# Fitting a helical minibinder to the strands and loops of GrpE

A protein surface made of strands and loops poses an awkward chemical problem. Its backbone is partly exposed, its greasy patches lie beside charged side chains, and a helix laid across it has to accommodate all of these at once. The site here belonged to the nucleotide exchange factor GrpE from Actinomycetes, and the binder was an 87-residue minibinder.

Target sequence: MSGTEQGGTASDHAVETTLETTIADELLDQALAERRALVQLCLYALDRARSAGVVERLEEGLAAIGVTAVRPDGERFDPSRHEAGGTVPTPDASLDGVVAETEVVGFADRGRTLRAPIVTVYTAR

Starting binder: MLMQILEEFIAALRRGSSEKYSYFVMFRQELRAEARAARRGSRRDRREFRRKGRALLRRIERAMRGARGQNRRMLQSVYRQVAAAMN

Predicted starting complex, target first:
């Protein structure tokens, strides 16, 4: 773990900096991969949890690291961001194509979609 | 079955009918069921499913040429679903 060398060439310092940067990049990559794996385990557990308290705790922990729940109830169905798992009729034409209920909660990781929510969509009949 | 549902979906899109959402859901459900059956089946079953998938993709592409807005986005979603199921 030699630090900077007094009187060395710019080439000597560049080599040391490059090696340190490479090791840091590898550690960061490993940490990010491990984070992604743990997030997926949390989503697996969340989907199977029978207790509202467990669901709440998991969502809180995920939110603390930037993994946020997506429940688009009341929004217009967007086929690029939502999956439709069902429909429900409504006499109110203004609700046609609006999300009635989130069946499976979606998640985004600091803005990047991890999984789309699966929703029920109103159909005007 | 899948092509039949797709044609009903496309027709509902053209009519501006709320039935488009129902056919969208039906297509997704049937596609997943047929893909699952093909994965459990013989090599011939998987080959037949892929052939069906290619026909569906061609039909969707044709429909997309005349579609805009949400109709186009729904067709794009169906396209992506079929492509993924063929893997």
């Amino acid at each position: 773990m030699s630090g900077t060398e007094q009187g060395g060439t710019a080439s000597d310092h560049a080599v040391e900096t490059t090696l340190e940067t490479t090791i840091a990049d590898e550690l960061l990559d490993q940490a990010l991969a491990e984070r992604r794996a743990l997030v997926q385990l949390c989503l697996y557990a969340l989907d199977r949890a029978r207790s509202a308290g467990v669901v709440e705790r998991l969502e809180e922990g995920l939110a603390a690291i930037g993994v946020t729940a997506v429940r688009p109830d009341g929004e217009r169905f967007d086929p690029s961001r939502h999956e439709a798992g069902g429909t429900v009729p409504t006499p109110d034409a203004s609700l046609d194509g609006v999300v009635a209920e989130t069946e499976v909660v979606g998640f985004a990781d600091r803005g990047r979609t991890l999984r789309a929510p699966i929703v029920t969509v109103y159909t005007a009949r | 079955m899948l092509m039949q549902i797709l044609e009903e979906f496309i027709a509902a899109l053209r009519r501006g009918s709320s039935e488009k959402y129902s056919y969208f859901v039906m297509f997704r459900q049937e596609l997943r069921a047929e893909a699952r059956a093909a994965r459990r089946g013989s090599r011939r079953d998987r080959r037949e499913f892929r052939r069906k998938g290619r026909a569906l993709l061609r039909r969707i592409e044709r429909a997309m040429r005349g579609a805009r807005g949400q109709n186009r986005r729904m067709l794009q979603s169906v396209y992506r679903q079929v492509a993924a199921a063929m893997n």

In the starting model, binder helix 2 did most of the touching. S18 hydrogen-bonded to the backbone of target A124, Y21, F24 and V25 made packing contacts, and R28 formed a salt bridge with target E83. From helix 4, Q70 and M74 met the loop holding target F77 and P79.

All structures and outcomes here were computed, with each effect judged by comparing predicted interfaces, and nothing was measured. Each variant was compared with the parent sequence, meaning the best design up to that point.

## S77→E

Binder S77, on helix 4, only grazed target P79. With S77→E, predicted affinity fell far below that of the parent sequence, and the model could no longer place the binder reliably. So faint a contact does not explain the loss. One possibility is that a longer, negatively charged side chain was unwelcome beside a loop that carries the target's D78.

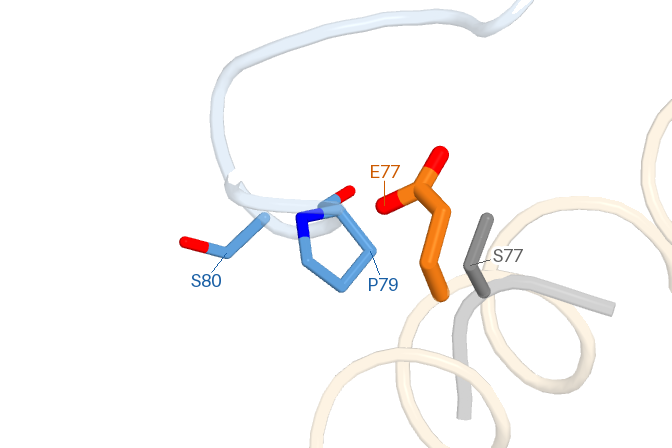
S77→E near target P79 and S80, with the old side chain in gray, the new one in orange and target residues in blue. In every panel, a dashed line is a polar contact in that particular model; a bond that most other predictions lack is treated as absent in the text.

## F24→S

On helix 2, binder F24 rested against target F77 and A84. The model gave reason to expect much weaker binding from F24→S, and it found no convincing bound arrangement. Serine is small and polar, so it probably left a hydrophobic patch uncovered.

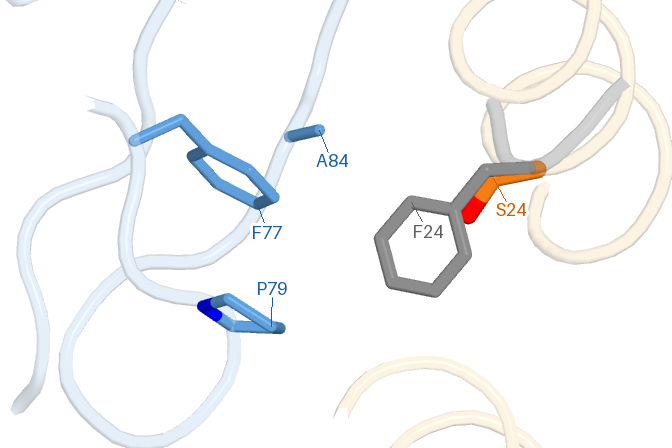
F24→S overlaid on the parent pose, with target F77, P79 and A84.

## Y21→Q

Binder Y21 had the widest reach on helix 2, touching target F77, G97, V121 and T123. Against the parent sequence, the Y21→Q variant lost heavily on predicted affinity. Its placement was too uncertain to read contacts from. A flexible amide is likely a poor substitute for a broad ring spanning several target residues.

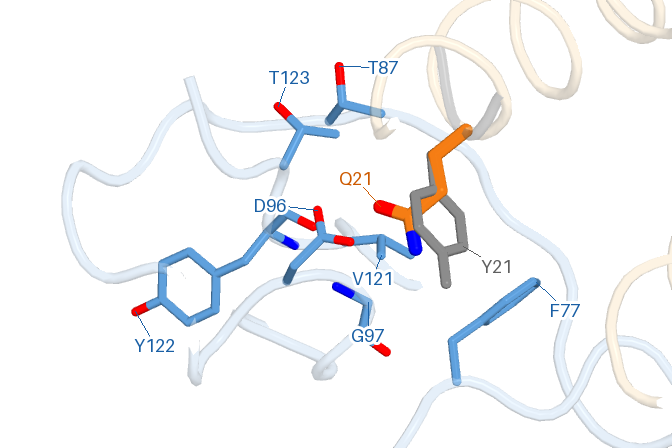
Y21→Q overlaid on the parent pose, with target residues including F77, G97, V121 and T123.

## Y21→H

Histidine put a different ring where binder Y21 met target F77, G97, V121 and T123. Modelled binding dropped sharply with Y21→H, again without a dependable pose. Taken with the glutamine result, this suggests that the position needs tyrosine's size and nonpolar surface, which the smaller, more polar imidazole lacks.

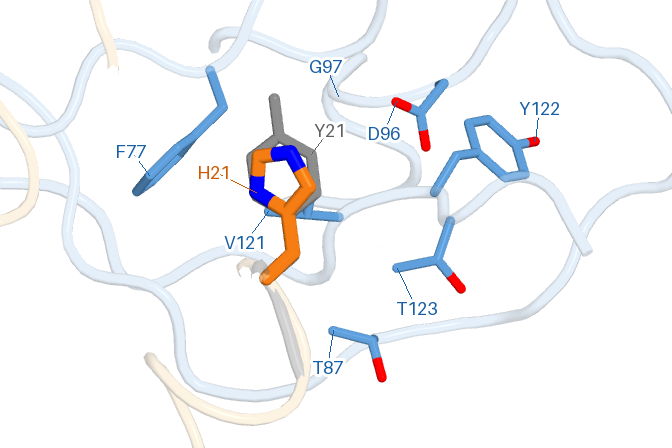
Y21→H overlaid on the parent pose, with target residues including F77, G97, V121 and T123.

## S18→K

Binder S18, on helix 2, made a hydrogen bond to the backbone of target A124. S18→K was expected to weaken binding greatly, and no trustworthy complex emerged. Serine makes such a bond at close range, where lysine's long chain may not have fitted. Its positive charge may also have sat badly near target R125.

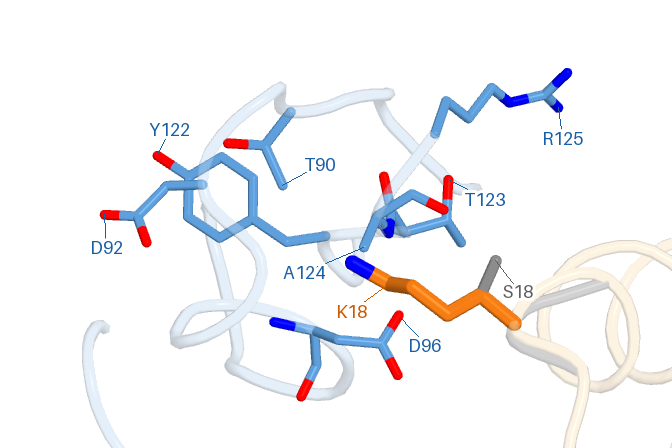
S18→K overlaid on the parent pose, with target residues including T123, A124 and R125.

## F24→M

This mutation exchanged the ring of binder F24, which lay on target F77 and A84, for a flexible thioether chain. Predicted affinity improved greatly, and the F24→M variant became the parent sequence.

M24 kept the contact with target F77 and lost the one with A84, so the contacts alone do not account for the gain. Methionine may supply the hydrophobic cover that serine could not, while letting the helix settle more comfortably than a rigid ring allowed.

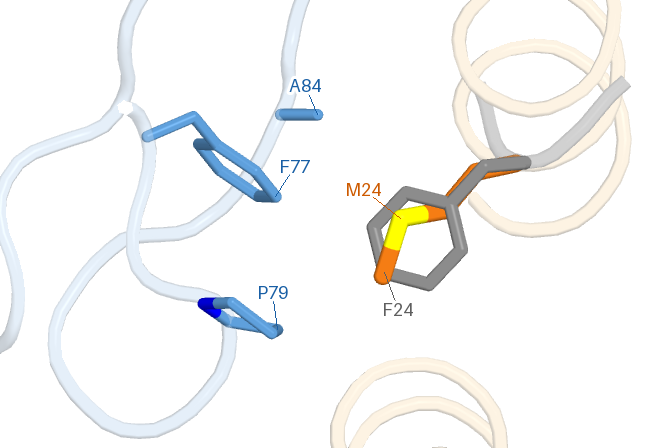
F24→M beside target F77, P79 and A84.

## S18→K with M24 in place

In the new parent sequence, binder S18 packed against target T123. There was reason to expect far weaker binding from S18→K here too, with the binder's position left unresolved. The same result in both backgrounds suggests that lysine itself suits this spot poorly.

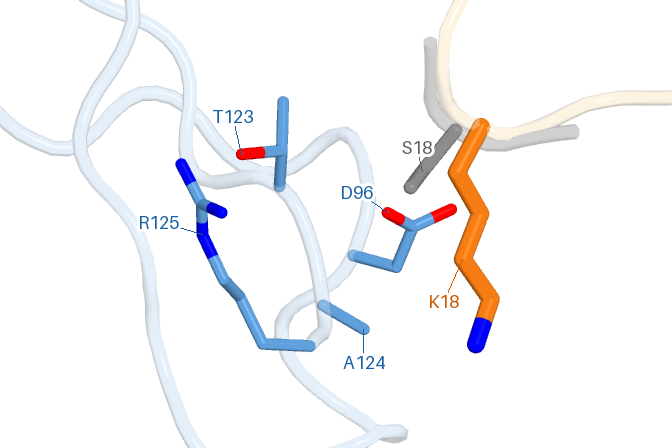
S18→K beside target D96, T123, A124 and R125.

## S22→D

Binder S22, on helix 2, just brushed target T87 and T123. The S22→D variant beat the parent sequence on predicted affinity, and the mutation was carried forward alongside M24.

D22 packed against target T87, hydrogen-bonded to it and formed a salt bridge with R125. A carboxylate is a natural partner for a hydroxyl and an arginine, and it plausibly made better use of a position that had contributed little.

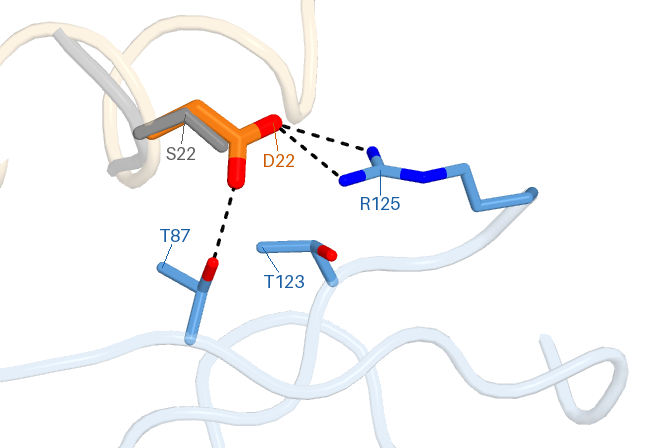
S22→D beside target T87, T123 and R125.

## V25→N

Binder V25, on helix 2, lay across target A84, G85 and G86. Given V25→N, computed binding fell steeply, and the model settled on no reliable pose. Glycines have no side chains, so a partner here comes close to the target's backbone. Asparagine may have been forced to bury its amide without suitable hydrogen bonds.

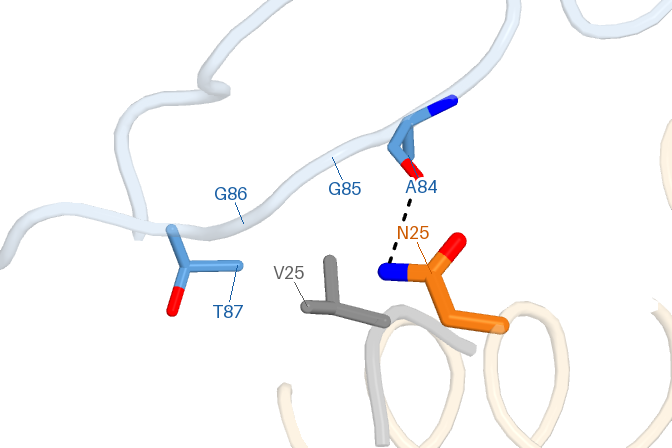
V25→N beside target A84, G85, G86 and T87.

## D22→E

This mutation lengthened binder D22, the partner of target T87 and R125, by a methylene group. D22→E was expected to leave binding about as it was, so aspartate stayed.

E22 still packed on target T87, but the hydrogen bond and salt bridge were gone. Those particular bonds therefore may not explain aspartate's advantage over serine. What both acids offered, packing on T87 and negative charge in the neighborhood of R125, may have mattered more.

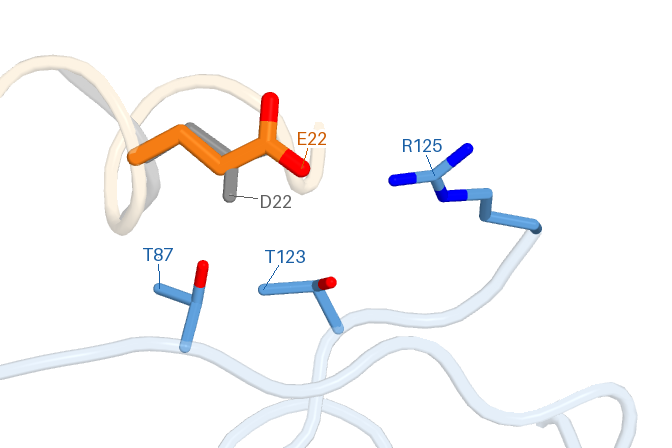
D22→E beside target T87, T123 and R125.

## V25→P

Proline took the place of binder V25 over target A84, G85 and G86. Predicted affinity was greatly diminished, and the V25→P complex could not be modelled with confidence. Proline lacks the backbone NH needed for helical hydrogen bonding, so it probably distorted the helix that carried most of the interface.

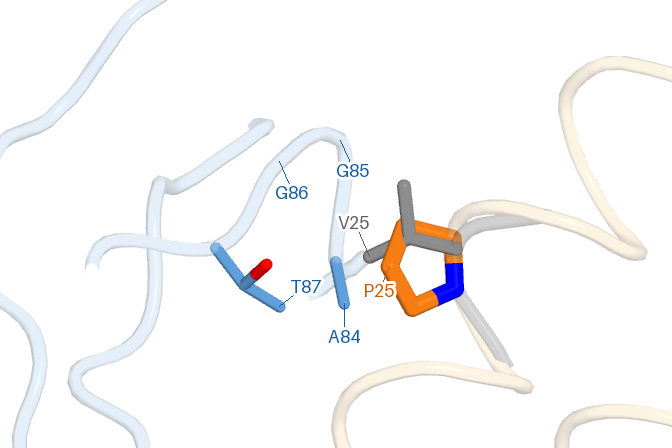
V25→P overlaid on the parent pose, with target A84, G85, G86 and T87.

## Q70→Y

On helix 4, binder Q70 packed against target P79 in the parent sequence. The model pointed to stronger binding with Q70→Y, which joined M24 and D22 in a new parent sequence.

Y70 packed on both R76 and P79 of the target and hydrogen-bonded to the backbone of F77. Nearby, binder M74 gained a contact with target F77. Aromatic rings sit well against proline and arginine, so tyrosine likely helped by covering more of this loop while still offering a polar group.

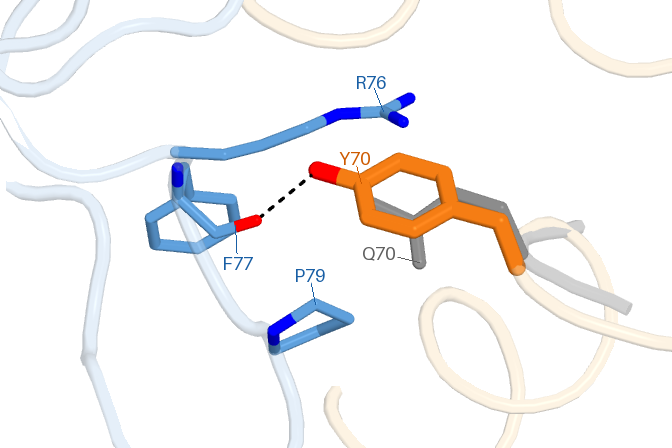
Q70→Y beside target R76, F77 and P79.

## Y70→R

Binder Y70 touched target R76 and P79 and bonded to the F77 backbone. Against the parent sequence, the Y70→R variant lost on predicted affinity, and tyrosine was kept.

R70 preserved the backbone hydrogen bond and packed on target R76, but this brought like charges close together. Its contact with P79 was lost, as was that between binder M74 and target F77. Repulsion and poorer packing could each have contributed.

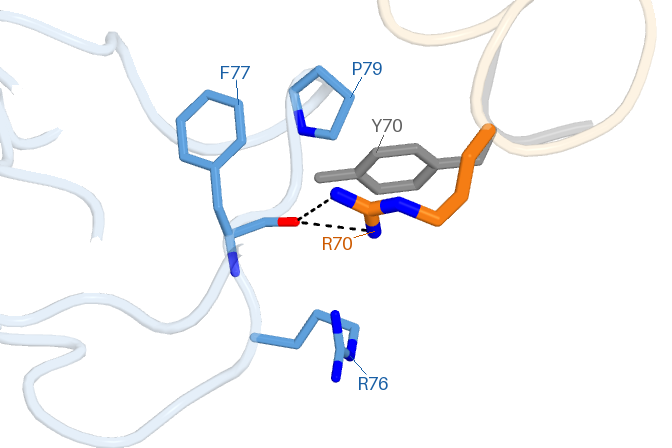
Y70→R beside target R76, F77 and P79.

## S77→A

By this stage, binder S77 packed against target P79. Modelled binding stayed roughly level with S77→A, and serine remained in the parent sequence. A77 made the same contact, suggesting that the hydroxyl was dispensable. Together with the earlier glutamate result, this points to a preference for something small and uncharged.

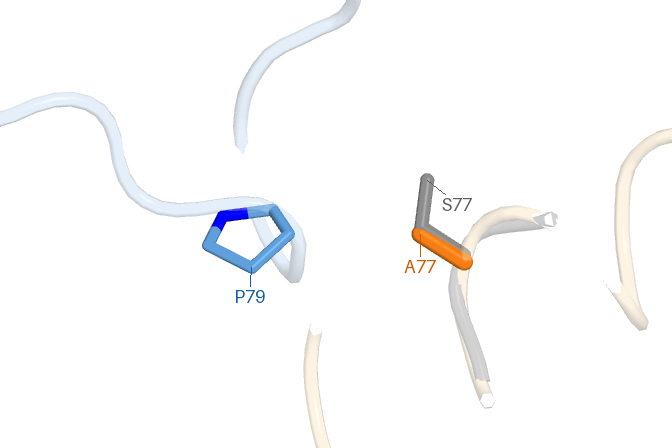
S77→A beside target P79.

## V25→A

Alanine shortened the side chain that binder V25 laid over target A84, G85 and G86. V25→A was expected to change binding little, and valine was retained.

A25 touched target A84 and G86 but no longer G85, while binder M24 picked up a contact with A84. That new contact may have offset the lost one. The position evidently tolerated a smaller nonpolar residue in the model.

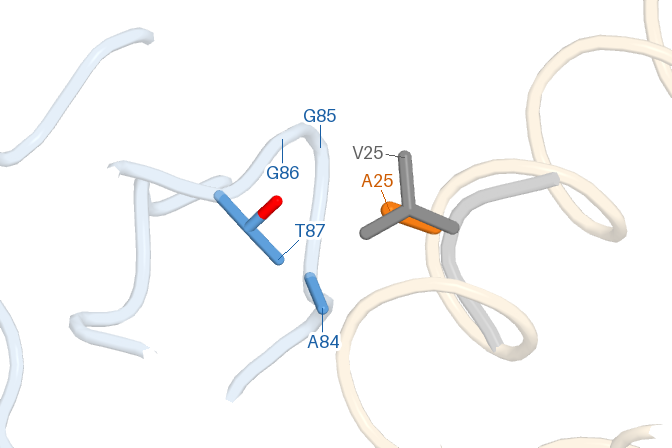
V25→A beside target A84, G85, G86 and T87.

## V25→Q

Glutamine brought a longer, polar side chain to binder V25's place on target A84, G85 and G86. Predicted affinity for V25→Q was far below that of the parent sequence.

Q25 touched the same target residues as valine, so the contacts do not explain the drop. As with asparagine, the likely cost was an amide pressed against a surface that could not satisfy it.

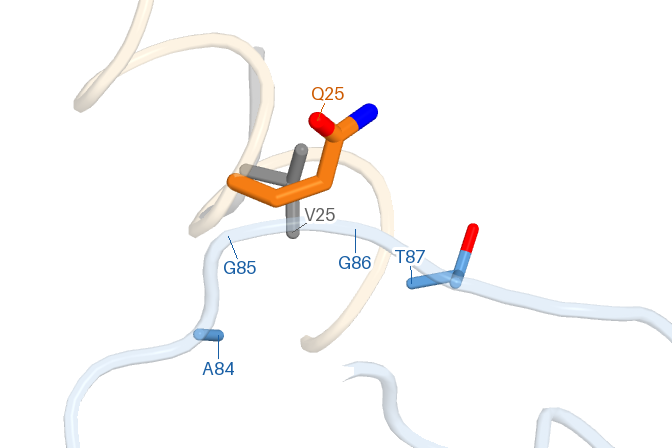
V25→Q beside target A84, G85, G86 and T87.

## The final design

The best design carried S22→D/F24→M/Q70→Y. It was predicted to bind far better than the starting design, with a confidently modelled interface.

Final binder: MLMQILEEFIAALRRGSSEKYDYMVMFRQELRAEARAARRGSRRDRREFRRKGRALLRRIERAMRGARGYNRRMLQSVYRQVAAAMN

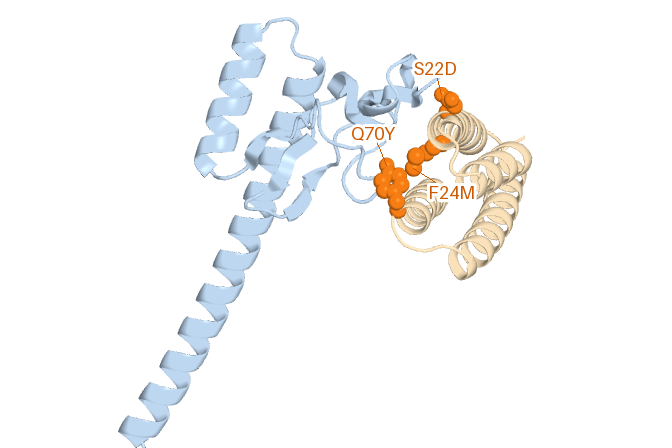
The whole final complex, with the target in pale blue, the binder in pale orange and the side chains that differ from the start as orange spheres.

## What this target wants from a binder

The predictions favored a hydrophobic core on helix 2. Binder position 21 needed a large ring like tyrosine's to span target F77, G97, V121 and T123. Position 24 did best with methionine against target F77, and position 25 suited a compact nonpolar residue, valine or alanine, over the target's A84 to G86 stretch.

Around that core, they favored keeping serine at binder position 18, next to target T123 and A124, and placing either acid at 22, beside target T87. On helix 4, tyrosine at 70 and serine or alanine at 77 suited the target's P79 loop. Binder R28, M74 and R80 also made contacts in the final model, but were never varied.

The predictions argued against smaller polar replacements at binder positions 21 and 24, amides or proline at 25, and glutamate at 77. They also disfavored positive charge at 18 and 70, both of which sit near target arginines.